# Reshaping a nanobody's interface with a Pedobacter protein

The surface covered by this nanobody had three parts: a helical stretch mixing aromatic and charged side chains, strands bearing hydrophobic residues, and a loop with exposed backbone. The target was a nuclear transport factor 2 family protein from Pedobacter.

Target sequence: MKNLILIALLSFSTVALAQTKSNTNSEVKSIESLGIALVDEQLAAYNTRDLEAFLSTYSDDIKIYSFPNKLSGEGKDYMTKVYGKFFKETPNLHCEIVNRTVLGNTIIDHEKVTGLTGGASMEAIAIYKLKDNKISEVYFISK

Starting nanobody: QVQLQESGGGLVQAGGSLRLSCAASGNIADIPFMGWYRQAPGKEREFVAAINLFELRGYADSVKGRFTISRDNAKNTVYLQMNSLKPEDTAVYYCASLVGGYWGQGTQVTVSS

Predicted complex (target, then binder):
């Protein structure tokens, strides 16, 4: 046991560097996995028009932008009002992910929304930013 | 129920411009998607443009780059700016709520050669 302390000091330095590097890589993968899970959860809620589940993936101070920086909506009270009405009045609403890119705390989805009046569909890029284990910002880019 | 009323249609020369307006009876800040459709004689009504609450915009391929949809929540109005007009843009243009299926009565746009 006491000889383990000397080996642990040398192994600790090597393990600490490897653990620090491994923990940094694990933190990035964990953040990316969380972001994917949250965006997929809000997508599933959107496609079933489940307002409570949808809102639960967002931070209380959620900000929605028109790219690059025009603030278009803010806060859960705003989202409750808007998406509550949207989900209630659009029974065939459906969002499909055409393509996805993930980098750190950022998920970028090419989205296609259908089930709108007259058979209309809409495409956009949605950029989701994570903070404190919630979606905290969304940036929309029009087709 | 939302009531929608279009204005700004008329006769214009090819290459010209028109701006259509759609006044809504409800607060458009609460209407998730607003848009424009058109119907030429003998054709089905087709999608032209839409805008949501976040100013996300979508366009039919035939008008992209020439038409711009916008909204002014203070005036409770949605606009369609139509530039570089072509004879094939001749149609009745309808304002619509893409949510709930509400339609205006339409405004005629005629583009002459």
């Amino acid at each position: 046991m006491k000889n383990l302390i000397l080996i642990a000091l040398l192994s600790f330095s090597t393990v600490a560097l490897a653990q620090t590097k491994s923990n940094t890589n694990s933190e990035v993968k964990s953040i990316e996995s969380l972001g994917i899970a949250l965006v997929d959860e809000q997508l599933a809620a959107y496609n079933t028009r489940d307002l409570e589940a949808f809102l639960s993936t967002y931070s209380d101070d959620i900000k929605i932008y028109s790219f690059p920086n025009k603030l278009s909506g803010e806060g859960k009270d705003y989202m409750t009002k808007v998406y509550g009405k949207f989900f209630k009045e659009t029974p065939n609403l459906h969002c499909e992910i055409v393509n996805r890119t993930v980098l750190g705390n950022t998920i970028i989805d090419h989205e296609k929304v259908t089930g709108l009046t007259g058979g209309a569909s809409m495409e956009a890029i949605a950029i989701y930013k994570l903070k404190d284990n919630k979606i905290s910002e969304v940036y929309f880019i029009s087709k | 129920q939302v009531q929608l009323q279009e204005s700004g249609g008329g006769l214009v020369q090819a290459g010209g411009s028109l701006r259509l307006s759609c006044a809504a009876s409800g607060n458009i800040a609460d209407i998730p998607f607003m848009g424009w459709y058109r119907q030429a004689p003998g054709k089905e009504r087709e999608f032209v443009a839409a805008i949501n609450l976040f100013e996300l915009r979508g366009y039919a391929d035939s008008v992209k780059g020439r038409f711009t949809i916008s909204r002014d929540n203070a005036k409770n109005t949605v606009y369609l700016q139509m530039n570089s007009l072509k004879p094939e843009d001749t149609a009745v243009y309808y304002c619509a709520s893409l949510v709930g299926g509400y339609w205006g009565q339409g405004t005629q746009v005629t583009v002459s050669s």

Every interface here was modelled, and every effect on binding was computed from those models rather than measured. Residues are numbered sequentially along each chain, without an antibody numbering scheme. Each variant was built from, and compared with, the best design so far, called the incumbent.

## CDR2 against the strands

The first variant combined F54W and L56M. The binder's Phe54 sat among target residues Ile64, Ser72, Tyr78, Tyr83 and Phe140, while its Leu56 lay against target Ala124, Phe140 and Ser142. This variant lost predicted affinity. Trp54 kept most of those neighbours and hydrogen-bonded to target Tyr78, while Met56 no longer reached Ser142. The larger ring may have fitted less well, but neither mutation was tested alone.

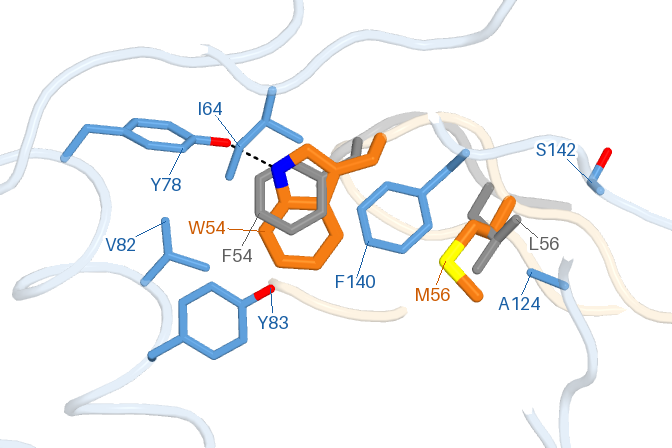
F54W and L56M near target Ile64, Tyr78, Tyr83 and Phe140, with old side chains in gray, new ones in orange and target residues in blue. In every panel, a dashed line is a polar contact in that particular model; some don't hold up in repeat predictions, and the text doesn't count them.

Next, L56V alone shortened the same leucine beside target Ala124, Phe140 and Ser142. Its effect on predicted binding was to strengthen it greatly, and the variant became the incumbent. Val56 still touched Ala124 and Phe140 and gave up Ser142. No added contact explained the gain; a compact, branched side chain may simply have fitted with less strain.

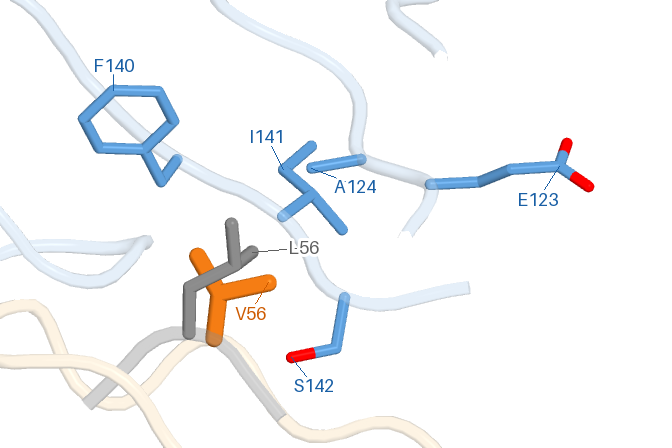
L56V beside target Ala124, Phe140 and Ser142.

## Binder loops near the helical stretch

A29S and G100S changed the binder's Ala29, which had no lasting contact with the target, and Gly100, which grazed target Glu89 and Thr117. The pair appeared to impair binding in the model and was dropped. Neither serine gained a partner, so the contacts left the loss unexplained.

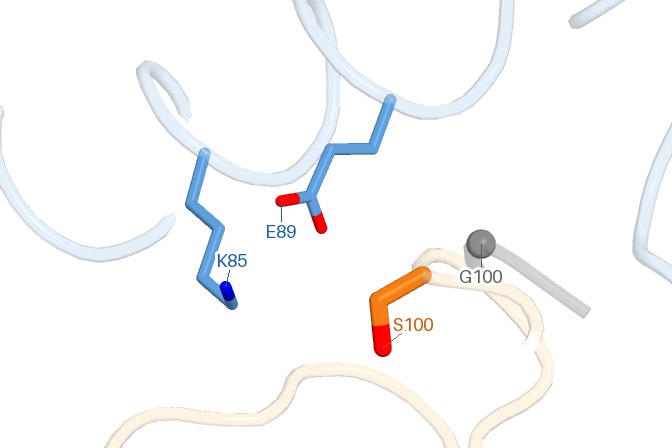
G100S near target Lys85 and Glu89.

L53F and G101P replaced the binder's Leu53, which rested on target Val82, and Gly101, whose backbone hydrogen-bonded to target Thr117. With both in place, the binder was predicted to underperform the incumbent. Phe53 additionally reached target Tyr83, while Pro101 touched Thr117 without the hydrogen bond. Proline lacks an amide hydrogen and restricts the backbone, a possible cost, though contacts also shifted elsewhere.

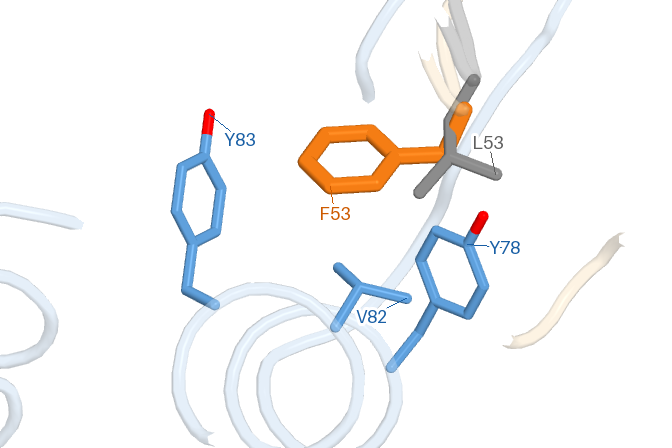
L53F beside target Tyr78, Val82 and Tyr83.

## The target loop and its neighbouring strands

V56W and G58I enlarged the binder's Val56, which touched target Ala124 and Phe140, and Gly58, which only brushed target Met122. The prediction amounted to a large downgrade in binding. The model could not place this binder reliably, so there were no new contacts to read. Crowding against the strands was a plausible cause.

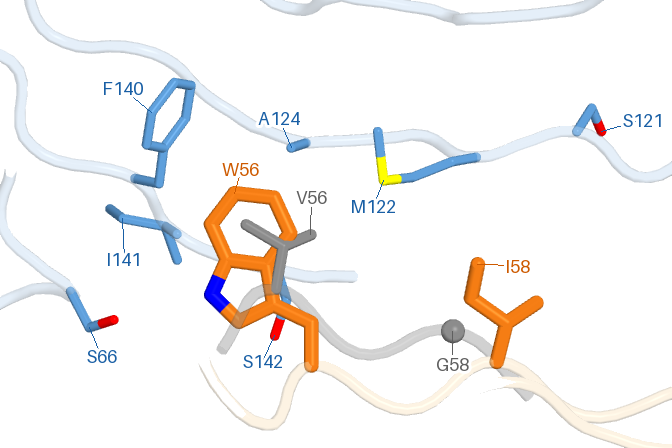
V56W and G58I with target Met122, Ala124, Phe140 and Ser142.

L98F altered CDR3, where the binder's Leu98 touched target Leu116 and made backbone hydrogen bonds with Thr117. The L98F variant suffered a large loss of predicted affinity. Phe98 touched both residues but lost the hydrogen bonds, and the binder's neighbouring Val99 parted from target Phe86 and Thr90. The bulky ring probably disturbed how CDR3 sat.

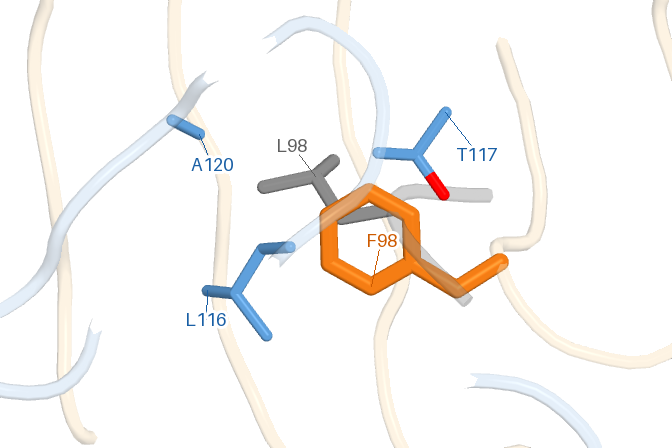
L98F beside target Leu116, Thr117 and Ala120.

Another variant paired V56T with L98F, changing both the valine on target Ala124 and Phe140 and the leucine on the target loop. What the pair did to computed binding was weaken it sharply. Thr56 touched target Met122 instead of its former partners, and Phe98 met Leu116 and Ala120 while keeping a backbone hydrogen bond to Thr117. Since L98F was so costly alone, this said little about threonine.

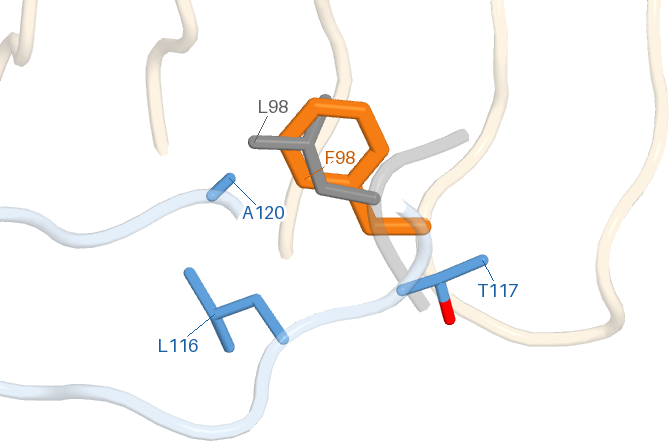
L98F in the double variant, with target Leu116, Thr117 and Ala120.

## The hydrophobic patch and its charged rim

F33I and V99S changed the binder's Phe33, which lay against target Phe86, Leu116 and Met122, and Val99, which touched target Phe86, Glu89 and Thr90. Together they appeared to improve modelled binding, and both joined L56V in the incumbent. Ile33 kept the same partners with less bulk, while Ser99 stayed on Phe86 and hydrogen-bonded to Glu89. Either an easier hydrophobic fit or a hydroxyl beside the carboxylate could have helped.

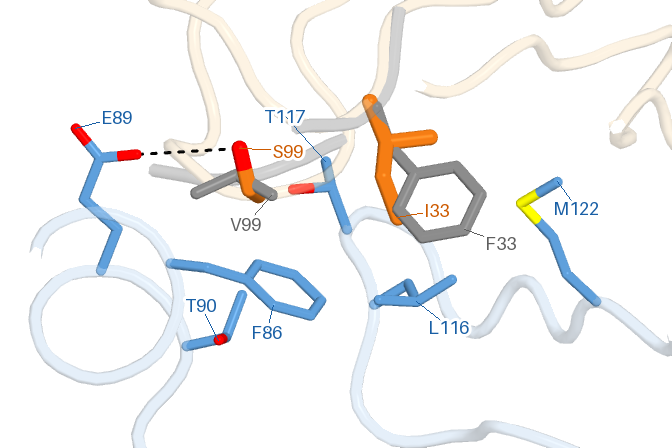
F33I and V99S among target Phe86, Glu89, Thr90, Leu116 and Met122.

E55V replaced the binder's Glu55, which leaned on target Lys70 and formed a salt bridge with it. With E55V in place, the binder roughly matched the incumbent in predicted affinity, and the mutation was not kept. Val55 merely skimmed target Ser66 and Ser142. The bridge seemed to add little, as often happens when water competes for surface charges.

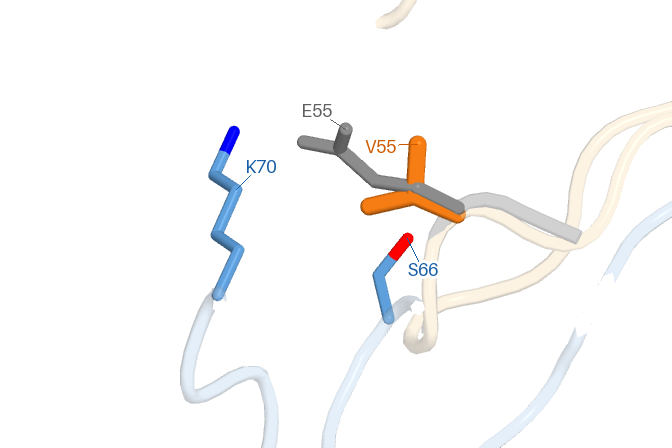
E55V near target Ser66 and Lys70.

D30R and G100E reversed the charge of the binder's Asp30, salt-bridged to target Lys81, and added a charge at Gly100, which lay loosely by target Glu89 and Thr117. This counted as a major downgrade to predicted binding. Arg30 lost the bridge and hovered near target Lys85, which paired with Glu100. The binder's Leu98 also lost its backbone-to-backbone bond with Thr117. Arginine may have been repelled by the lysines, or Glu100 may have distorted CDR3.

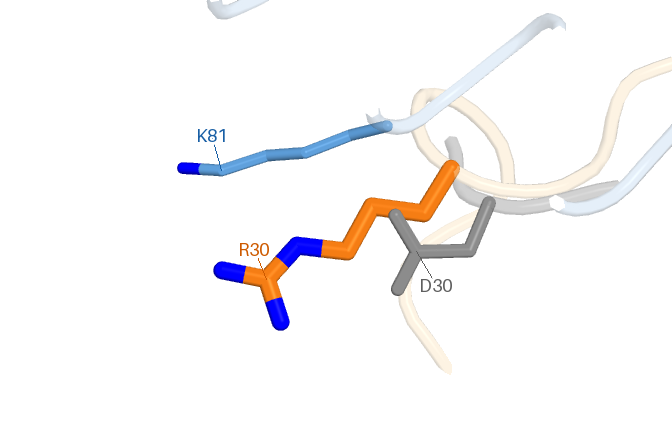
D30R beside target Lys81.

L98S put a small polar residue in place of the binder's Leu98, then touching target Thr117 and bonded to it through the backbone. The L98S variant kept about the same predicted affinity, and the incumbent stood. Ser98 gave up those contacts and hydrogen-bonded to target Glu89, perhaps in compensation. Serine and phenylalanine both shed the Thr117 bonds as single mutations, so bulk was the likelier problem with L98F.

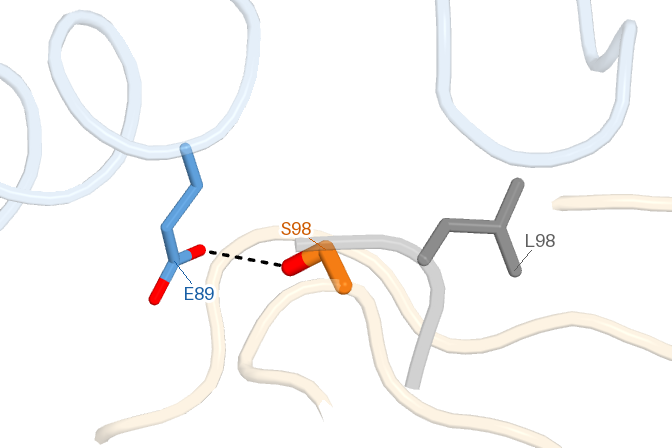
L98S near target Glu89, with the old binder overlaid on the new pose.

## The flanks of CDR2

D30E and R57K preserved the charges of the binder's Asp30, paired with target Lys81, and Arg57, whose backbone hydrogen-bonded to target Ser142. Their computed effect was to leave binding about as it was, and neither was carried forward. Glu30 retained the salt bridge and Lys57 the backbone bond, suggesting that exact side-chain shape mattered little in these swaps.

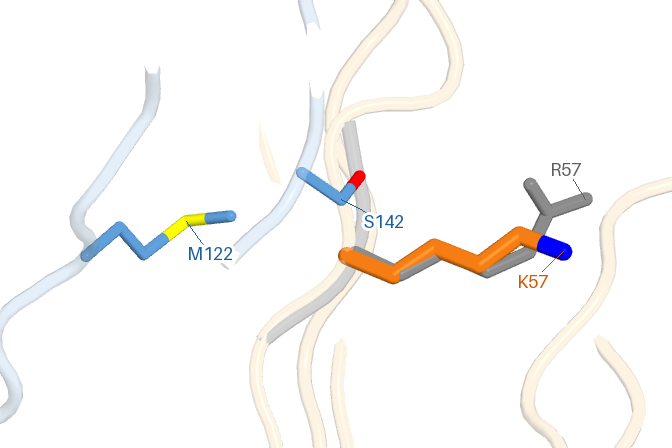
R57K near target Met122 and Ser142.

F54E and R57T replaced the binder's Phe54, nestled among target Ile64, Ser72, Tyr78, Tyr83 and Phe140, and the arginine bonded to Ser142. The pair appeared to impair predicted binding severely. Glu54 lost Ser72 and both tyrosines, while Thr57 added a hydrogen bond to Ser142. Placing a charge in a largely hydrophobic pocket was the probable cost.

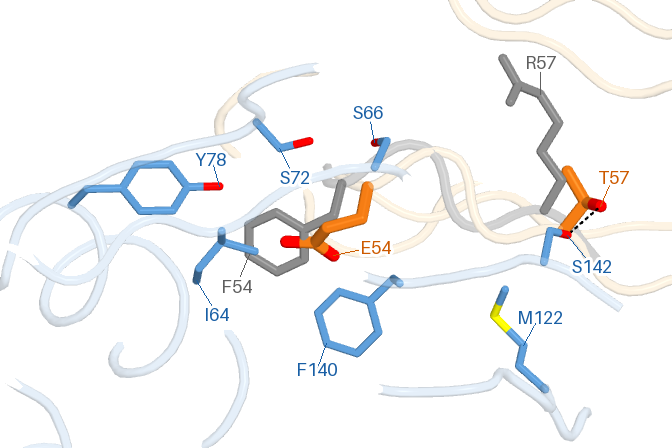
F54E and R57T with target Ile64, Ser72, Tyr78, Phe140 and Ser142.

R57T then came with G58A, changing the binder's Arg57 at target Ser142 and its Gly58, which scarcely reached target Met122. With these in place, the binder outperformed the incumbent in the prediction and replaced it. Thr57 again added a hydrogen bond to Ser142, and the methyl group of Ala58 settled against Met122, although the binder's Ser99 lost its bond to Glu89. Either mutation could have supplied the gain, and the result pointed to F54E as the previous variant's liability.

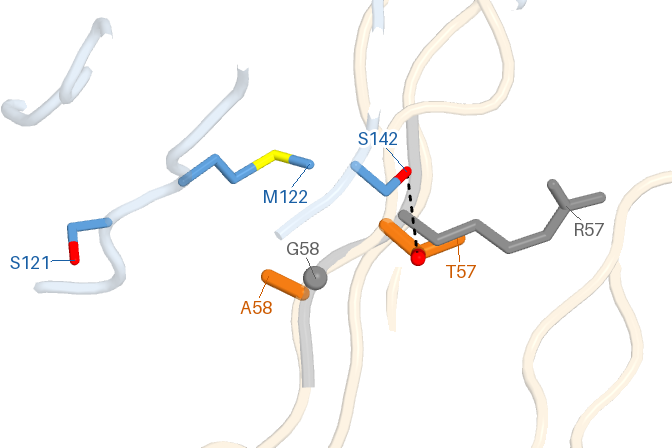
R57T and G58A beside target Ser121, Met122 and Ser142.

A50D and G101D introduced aspartates at the binder's Ala50, which touched target Met122, and Gly101, backbone-bonded to target Thr117. This was a steep downgrade to expected binding. Asp50 still lay against Met122, but the binder's Ala58 lost that contact, and Asp101 found no stable partner. A carboxylate against methionine, a broken backbone bond, or both could have been responsible.

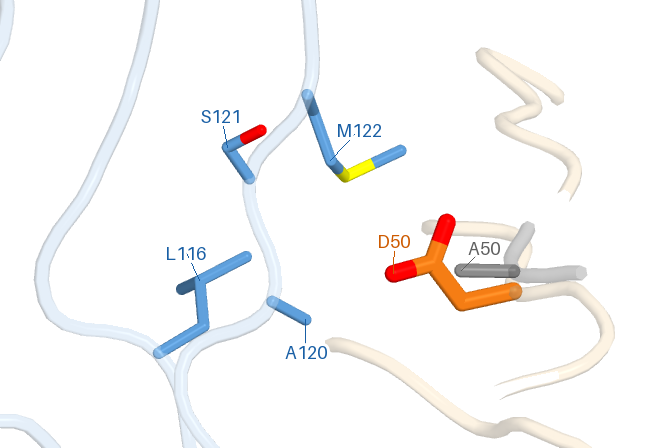
A50D near target Leu116, Ala120 and Met122.

## The interface as a whole

The best design carried F33I, L56V, R57T, G58A and V99S. It was predicted to bind far better than the starting nanobody, and its interface was modelled with confidence.

Final nanobody: QVQLQESGGGLVQAGGSLRLSCAASGNIADIPIMGWYRQAPGKEREFVAAINLFEVTAYADSVKGRFTISRDNAKNTVYLQMNSLKPEDTAVYYCASLSGGYWGQGTQVTVSS

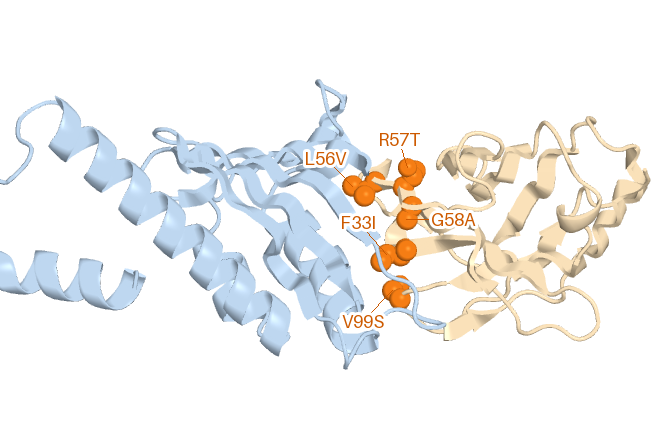
The final complex, with the target in pale blue, the binder in pale orange and side chains that differ from the start as orange spheres.

The predictions favored a binder with phenylalanine at 54, in the pocket lined by target Ile64, Tyr78, Tyr83 and Phe140, and compact hydrophobic residues nearby. Valine at binder position 56 had the clearest support, and Ile33, Ala50 and Ala58 joined it around target Met122. The binder's Thr57 and Ser99, each adopted as half of a pair, offered small polar side chains by target Ser142 and Glu89. An acidic residue at 30 suited target Lys81, while the binder's Tyr37 and CDR3 backbone held target Thr117. Binder position 55 tolerated losing its charge, and 98 tolerated serine.

The predictions disfavored phenylalanine at binder position 98. With less certainty, because the mutations came in pairs, they also argued against bulky residues at 56 and 58, negative charge at 50 or 54, positive charge at 30, and replacing the glycines at 100 and 101.